Antibody mutations against the chaperone CsgH

The target is CsgH, a curli-like amyloid fiber formation chaperone from Desulfocurvibacter africanus.

Target sequence: MQGKLVSTTRDGLLHVQAVCVSKLQGRVSYELQVCKRGAGGVASSRQAGAKLALVGETPLADLRLSVGSKDVLSVVLRLRMDGHVASAELIHP

The binder is an antibody Fv, starting from: VH: EVQLVESGGGLVQPGGSLRLSCAASGFTISDYYIHWVRQAPGKGLEWVASINEGFGSIYYADSVKGRFTISADTSKNTAYLQMNSLRAEDTAVYYCARQGDRPSLAYWGQGTLVTVSS VL: DIQMTQSPSSLSASVGDRVTITCRASQSIYYNLAWYQQKPGKAPKLLIYSADTLQSGVPSRFSGSRSGTDFTLTISSLQPEDFATYYCQQGNDIPYTFGQGTKVEIK

Computed backbone of the complex, before any changes:
């Protein structure tokens, strides 16, 4: 079981998708933390939940963020399934 | 069916302590952020604390930091708010609520009243 | 902390009226805005999340919109059961903060 963060940029917005990748079906719990640091200070957000993960990819969360040229963004995904833990991180720009 | 039930409110003197409970059913409490939100009589809503017990994430409002402790017992599917050094301004209805994959509170308990007075 | 300024503080309207409540954030919160309805003696009820997305089970007469840091809750045709206080809430950063509320009274 692995975590995956996929990002694209459209029309000045950063779109981030959090995904569980698993070879086994099982219940996955997740926590997603976003930290943005920029001219206006630091902002952060957090999400959590659980889903039934199927074999292959299972979408967990979908985020859209406005990110300026001077902003630094950190997205951390943590996963747990049957005692196994995984994480993924995305740092922008 | 997702449900949250608060208990443990009551009348207490300033400087006293109370422990609030938030019993959850229809979901596993350690999978979600659980929040305490309070409302003083005739006033608006104020966020107090949150916990994601499964990942050990805990946050407090500055107004309660050092006095209140949020916790959860997954075996009982229950979250707690231990309130110490209570003050008159802590008088409020205390709600527990569940957050999901959006930073919004879709499920609320019915609240428990805490009254702090001499 | 992110301050949420809600207006008006109260309003009176007739059944069938279009009602608009606004909320302004002190900084960008993107779409991290929720609207709640609260009736006396009851817990708040989530109406709108992500600024414009209707919560399951909420009547379609409720809608939300965003323009920059300005957010609007609209009730297209006010019903007697819509008498309540409405709150906005930002979820962009801890501490989560609420507007001061808008009391809607039926004439």
């Amino acid at each position: 079981m692995q975590g995956k963060l996929v990002s694209t940029t459209r029309d000045g917005l950063l779109h981030v998708q959090a995904v569980c990748v698993s070879k086994l079906q099982g219940r996955v719990s997740y926590e997603l933390q976003v930290c943005k640091r920029g001219a206006g200070g630091v902002a952060s957000s957090r999400q959590a939940g659980a889903k039934l993960a199927l074999v292959g990819e299972t979408p967990l969360a979908d985020l859209r963020l406005s990110v300026g040229s001077k902003d630094v963004l950190s997205v951390v995904l943590r996963l747990r399934m049957d005692g196994h833990v995984a994480s993924a991180e995305l740092i922008h720009p | 069916e997702v449900q949250l039930v608060e208990s443990g409110g009551g009348l207490v003197q300033p400087g006293g302590s109370l422990r609030l409970s938030c019993a959850a059913s229809g979901f596993t409490i350690s999978d979600y952020y659980i929040h305490w939100v309070r409302q003083a009589p005739g006033k608006g809503l104020e966020w107090v604390a949150s916990i994601n017990e499964g990942f050990g994430s805990i946050y407090y409002a500055d107004s309660v930091k050092g006095r209140f402790t949020i916790s959860a017992d997954t075996s009982k599917n229950t979250a707690y708010l231990q309130m110490n050094s209570l003050r008159a301004e802590d008088t409020a209805v205390y709600y527990c609520a569940r957050q999901g994959d959006r930073p919004s509170l879709a499920y609320w308990g019915q609240g428990t009243l805490v009254t702090v007075s001499s | 902390d992110i301050q949420m300024t809600q207006s008006p503080s109260s309003l009176s309207a007739s059944v069938g009226d279009r009602v608009t409540i606004t909320c302004r954030a002190s900084q960008s919160i993107y779409y991290n805005l929720a609207w709640y309805q609260q009736k006396p003696g009851k817990a708040p009820k989530l109406l709108i999340y992500s600024a414009d997305t209707l919560q399951s089970g909420v009547p379609s007469r409720f809608s939300g919109s965003r323009s920059g840091t300005d957010f609007t809750l609209t009730i297209s045709s006010l019903q007697p059961e819509d008498f309540a206080t409405y709150y906005c809430q930002q979820g962009n950063d801890i501490p989560y903060t609420f507007g001061q509320g808008t009391k809607v009274e039926i004439k």

The site lies mostly on target strands, around R27 to E31, A43 to A50 and R78 to R80, with S66 in a loop. Numbering is sequential along each chain, and binder residues are marked heavy or light. All structures and interface effects here are computed predictions, not measurements.

1. Problem: What does light Y30->N + Q55->E, in CDR-L1 and CDR-L2, do to the starting design? Solution: It gives a predicted gain and becomes the working design. Light Y30 rested against target S66, whereas asparagine hydrogen-bonds to that backbone and lies against L65. Light Y31 and D52 now engage target R64, though hydrogen bonds to R78 and S44 are lost. Light 55 makes no lasting contact either way, but the two mutations are not tested apart.

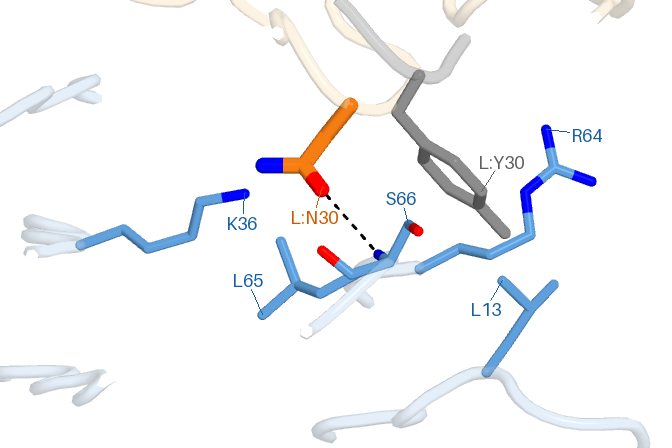
Light Y30->N near target R64, L65 and S66, with the old side chain gray, the new one orange and target residues blue. These views use one predicted model apiece and draw its polar contacts as dashes; the text counts only contacts that most of the models share.

2. Problem: Does light S28->N in CDR-L1 matter? Solution: The prediction hardly moves. Serine grazes target K36, and asparagine grazes K36 and S66, probably too lightly to count.

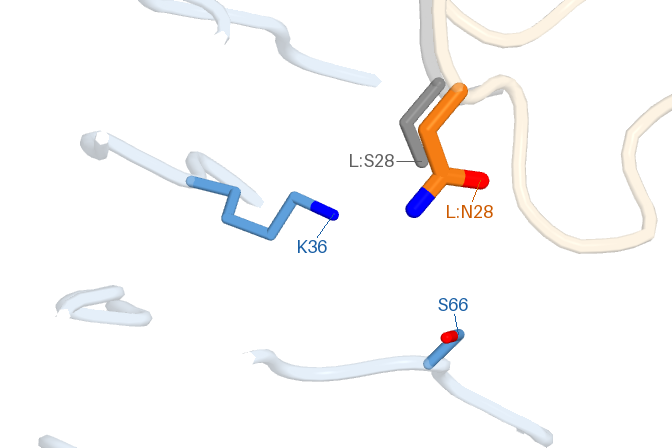
Light S28->N beside target K36 and S66.

3. Problem: What if light D52->N removes a charge from CDR-L2? Solution: Predicted binding stays level. The salt bridge to target R64 disappears, while heavy-chain hydrogen bonds to R78 and Q33 return. Either these compensate or the bridge is worth little. The working design keeps aspartate.

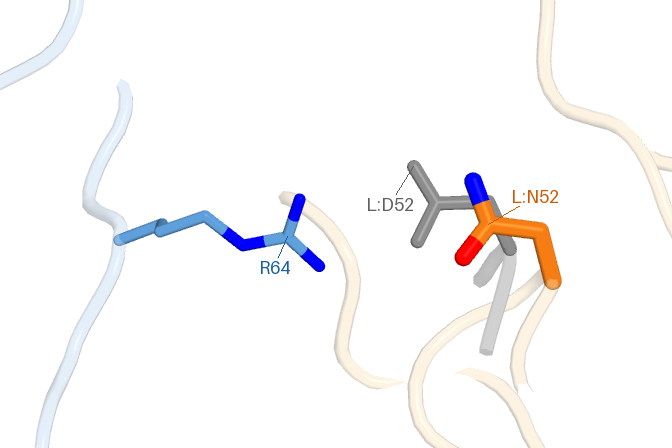
Light D52->N beside target R64.

4. Problem: How does a larger ring fare with light Y96->W in CDR-L3? Solution: A gain is predicted, and tryptophan joins the working design. Both rings only brush target R46, and the one new contact is elsewhere, between light N30 and target S66. Tryptophan may steady the binder's loops, but the contacts do not explain the result.

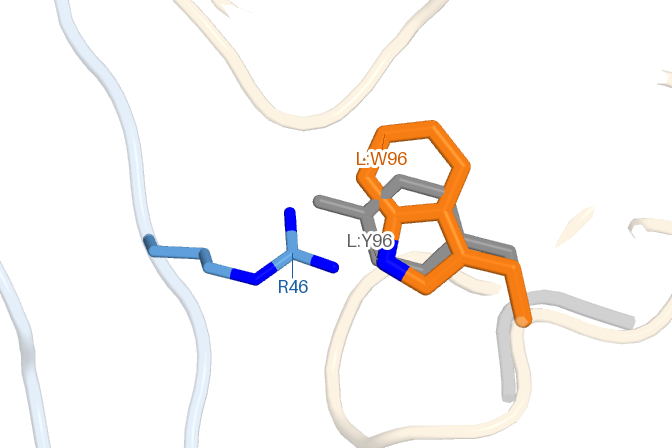
Light Y96->W near target R46.

5. Problem: What comes of heavy R102->A + light N30->D, in CDR-H3 and CDR-L1? Solution: The pair brings a predicted gain and is carried forward. Light D30 retains the contacts with target L65 and S66, adding a salt bridge to K36 and another hydrogen bond to S66. Heavy A102 gives up arginine's bond to the target D62 backbone, and contacts with R80 and S44 lapse elsewhere. Both mutations make the binder more negative, which plausibly suits a site rich in basic residues, but neither can claim the credit alone.

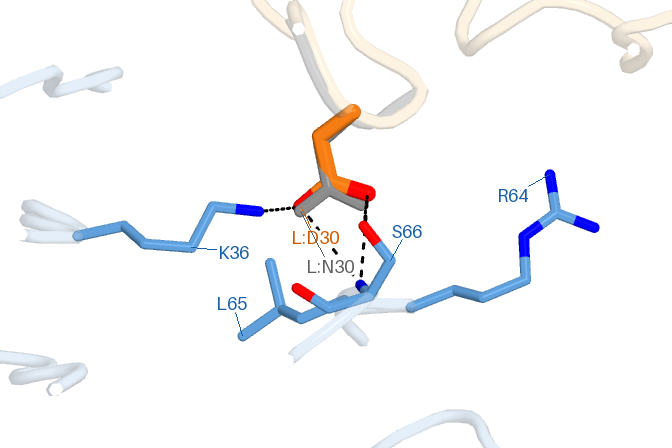
Light N30->D among target K36, R64, L65 and S66.

6. Problem: What happens when light Y31->F drops a hydroxyl in CDR-L1? Solution: The result is a predicted gain, so the working design takes phenylalanine. Either ring sits against target L13 and R64, and heavy F55 regains its contact with R80. A less polar ring may be better suited to leucine and the hydrocarbon stem of arginine.

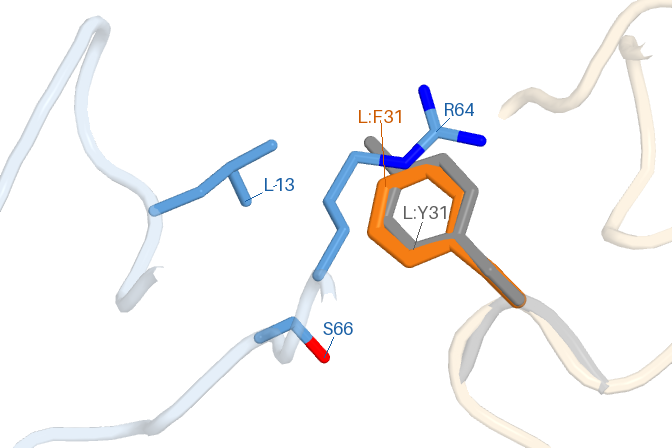
Light Y31->F beside target L13, R64 and S66.

7. Problem: How does heavy Y33->F + light F31->L, in CDR-H1 and CDR-L1, compare? Solution: It is a predicted tie, and neither mutation is kept. Heavy F33 still covers target E31 and R46 to A48 but cannot hydrogen-bond to E31, a role heavy N52 picks up. Light L31 holds R64 and loses L13. The ring at heavy 33 may matter more than its hydroxyl, though the paired effects could mask each other.

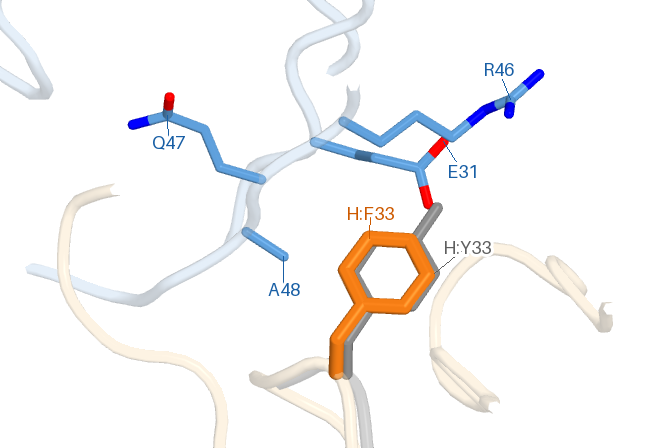
Heavy Y33->F against target E31, R46, Q47 and A48.

8. Problem: What does heavy D101->S do in CDR-H3? Solution: Little changes in the prediction. This position bonds to target Q47 through its backbone, which serine supplies just as well.

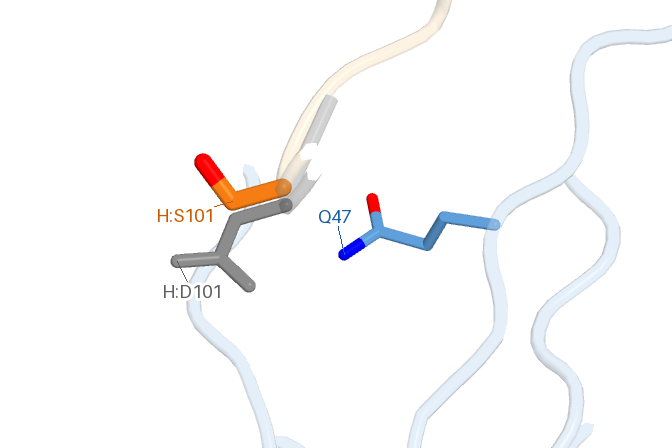
Heavy D101->S beside target Q47.

9. Problem: And adding bulk next door, with heavy G100->I? Solution: No real change is predicted. A faint contact with target A48 gives way to one with Q47, so isoleucine seems to find no pocket to fill. Heavy D101 gains hydrogen bonds to target Y30 and Q47 without evident benefit.

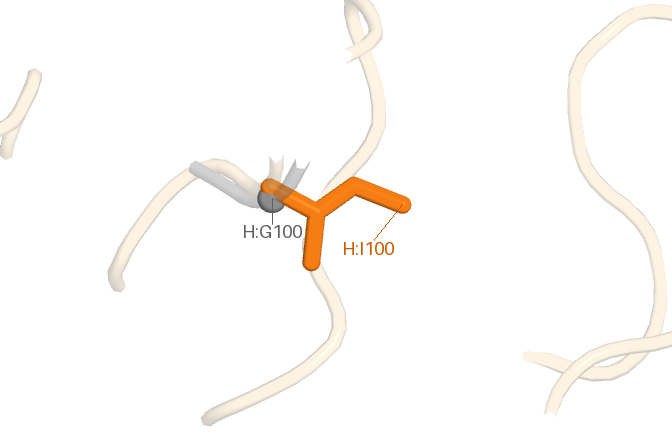
Heavy G100->I, with no target residue close enough to draw.

10. Problem: What follows when heavy F55->Y adds a hydroxyl in CDR-H2? Solution: A predicted loss follows, and phenylalanine stays. It nestles among target S29 to E31 and R78 to R80. Tyrosine makes hydrogen bonds to S29 and several backbone groups but loses L79, while light D30 slips off L65. The new bonds may not repay the cost of burying a polar group and disturbing the fit.

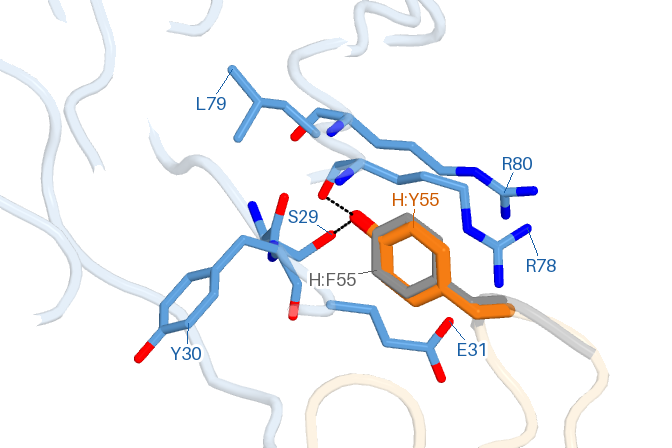
Heavy F55->Y among target S29 to E31 and R78 to R80.

11. Problem: Does side-chain branching matter in light I94->L, in CDR-L3? Solution: The two come out about even in the prediction. Isoleucine has no persistent target contact in the working design and leucine merely skims R46, so little seems to depend on either.

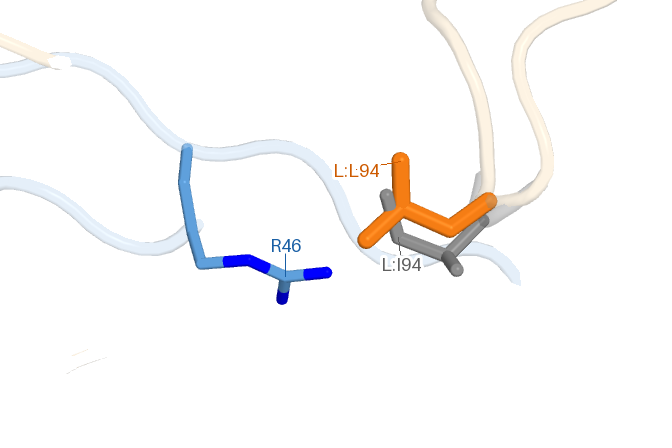
Light I94->L near target R46.

12. Problem: What is the effect of heavy F55->A in CDR-H2? Solution: The predicted loss is large. The variant cannot be placed reliably on the target, so its contacts are unknown. A methyl group presumably cannot replace a ring that bridges the target strands bearing S29 and R78.

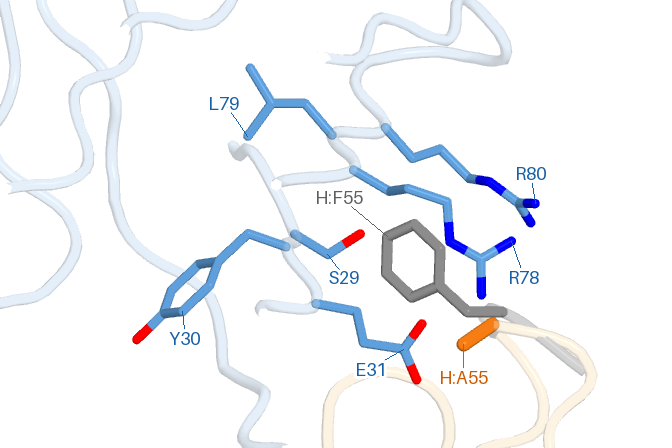
Heavy F55->A laid onto the earlier design's pose, by target S29 to E31 and R78 to R80.

13. Problem: How does CDR-L1 respond to light D30->W + F31->Y? Solution: This variant suffers a large predicted loss. Tryptophan reaches target V34 and L73 and touches K36 and L65, but the salt bridge and the S66 hydrogen bonds are gone. Light Y31 leaves L13 and scarcely meets R64. Both mutations may contribute, since tyrosine at light 31 already fared worse than phenylalanine.

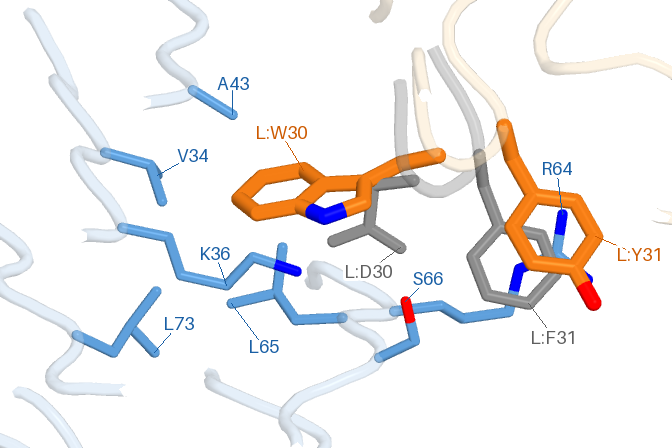
Light D30->W + F31->Y among target V34, K36, R64, L65, S66 and L73.

14. Problem: What does a side chain bring in light G91->Q, in CDR-L3? Solution: It brings a predicted loss, so glycine remains. Both residues are only marginally in contact with target S45. However, neighboring light N92 switches its backbone hydrogen bond from target S44 to S45, and heavy P103 settles against Q47. Glycine may let the loop hold a more favorable alignment with this strand.

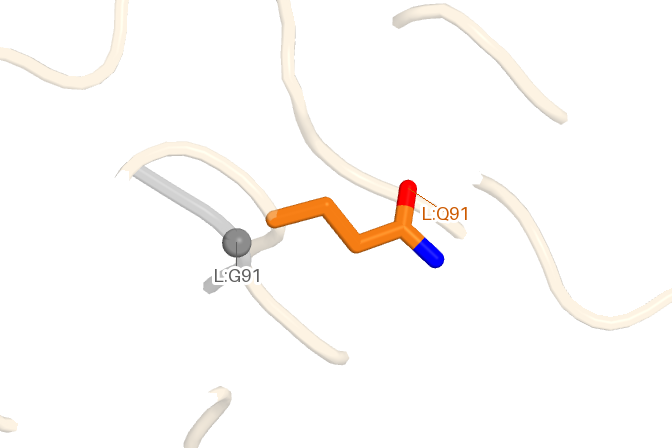
Light G91->Q, with no target residue near enough to show.

15. Problem: How does the adjacent mutation light N92->S turn out? Solution: Predicted binding is essentially unchanged. The backbone-to-backbone hydrogen bond with target S44 survives, which probably explains why the side chain matters little.

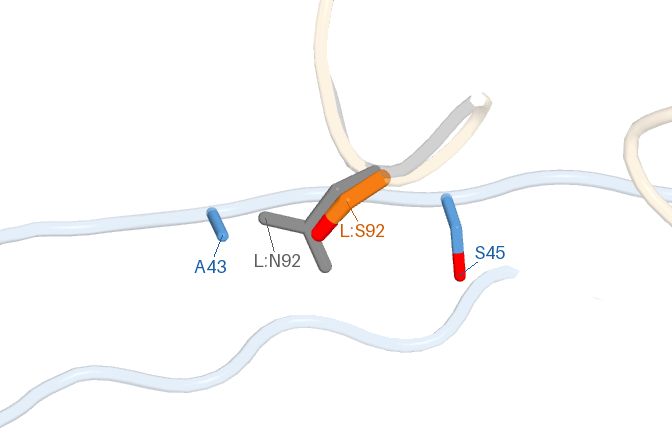
Light N92->S near target A43 and S45.

16. Problem: What do aromatic rings do in heavy D31->F + Q99->W, in CDR-H1 and CDR-H3? Solution: Together they cause a large predicted loss. Heavy F31 lies against target R27, S29 and A50 but forfeits the R27 salt bridge and the backbone bond to G49. Heavy W99 leans on R46 and Q47 without glutamine's bond to the R46 backbone, and heavy Y33 loses its packing against both. Bulk appears a poor substitute for these polar links, though the blame cannot be divided.

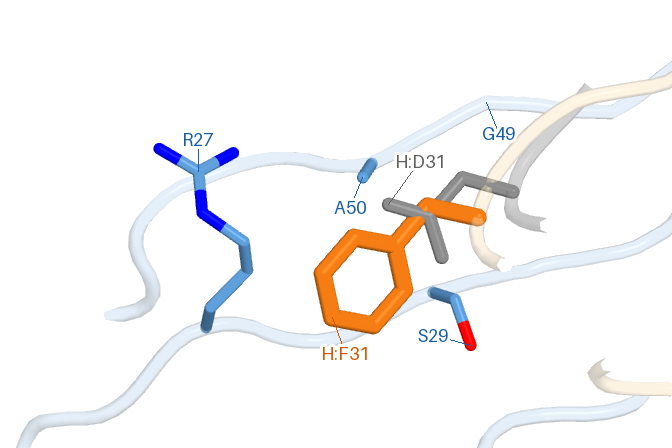
Heavy D31->F beside target R27, S29, G49 and A50.

17. Problem: Where does heavy Y32->E + P103->H, in CDR-H1 and CDR-H3, lead? Solution: It leads to a large predicted loss, and the binder shifts on the target. Heavy E32 trades tyrosine's contact with target G49 for a salt bridge to R27. Heavy D31 loses R27, G49 and A50, turning to S29 and R80. Heavy 103 stays at the fringe of the interface. Competition between the two acids, or a loop loosened without proline, could be responsible.

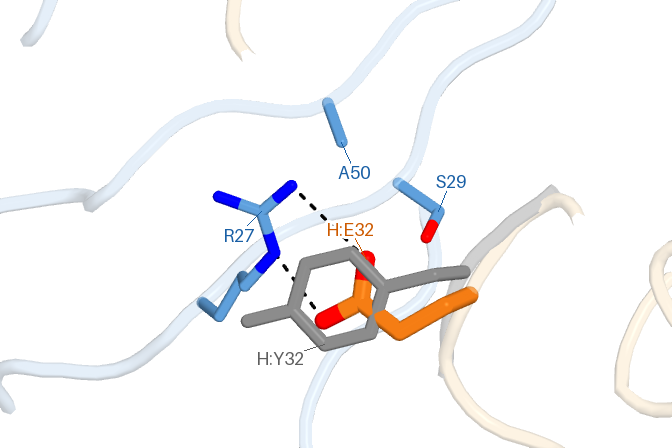
Heavy Y32->E near target R27, S29 and A50, with the old binder laid onto the new pose.

18. Problem: What does light D30->F do on its own in CDR-L1? Solution: A large loss is predicted. The ring still touches target K36, L65 and S66, but it can form neither the salt bridge nor aspartate's hydrogen bonds. Together with the tyrosine, asparagine and tryptophan results, this suggests that the spot prefers a small polar side chain.

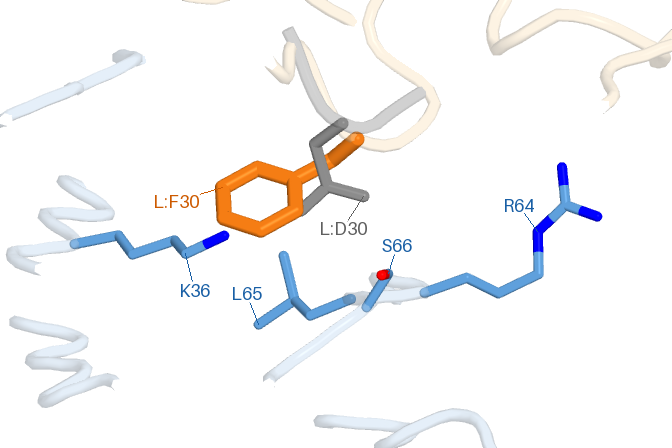
Light D30->F among target K36, R64, L65 and S66.

The best design overall is the working design reached at variant 6, a large predicted gain over the start with a confidently modelled interface. It carries heavy R102->A + light Y30->D + Y31->F + Q55->E + Y96->W.

Final sequence: VH: EVQLVESGGGLVQPGGSLRLSCAASGFTISDYYIHWVRQAPGKGLEWVASINEGFGSIYYADSVKGRFTISADTSKNTAYLQMNSLRAEDTAVYYCARQGDAPSLAYWGQGTLVTVSS VL: DIQMTQSPSSLSASVGDRVTITCRASQSIDFNLAWYQQKPGKAPKLLIYSADTLESGVPSRFSGSRSGTDFTLTISSLQPEDFATYYCQQGNDIPWTFGQGTKVEIK

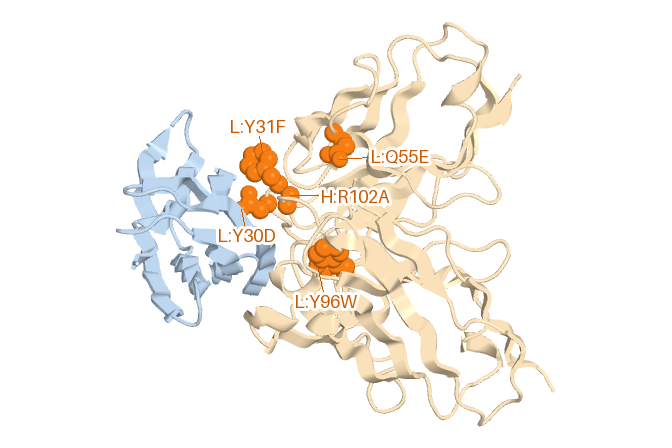
The final complex, with the target pale blue, the binder pale orange and side chains that differ from the start as orange spheres.

What does this target want from a binder? The predictions favor phenylalanine at heavy 55, spanning the target's S29 and R78 strands, and aspartate at light 30, pairing with K36 and bonding to S66. Beside it, they favor a nonpolar side chain at light 31 against target R64, with phenylalanine also reaching L13. Tryptophan at light 96 and glycine at light 91 are preferred, apparently for indirect reasons.

Along the target strand from R46 to A50, the favored arrangement has a ring at heavy 33, heavy Y32 against G49, heavy Q99 bonding to the backbone, and heavy D31 reaching across to R27, although these positions were only tested in paired mutations. Heavy 101 and light 92 bond through their backbones and accept serine.

The predictions argue against shrinking heavy 55 or adding a hydroxyl there, against aromatic rings at light 30, and against trading established polar links for bulk. An extra hydrogen bond or salt bridge is no assurance of a predicted gain when it displaces contacts already in place.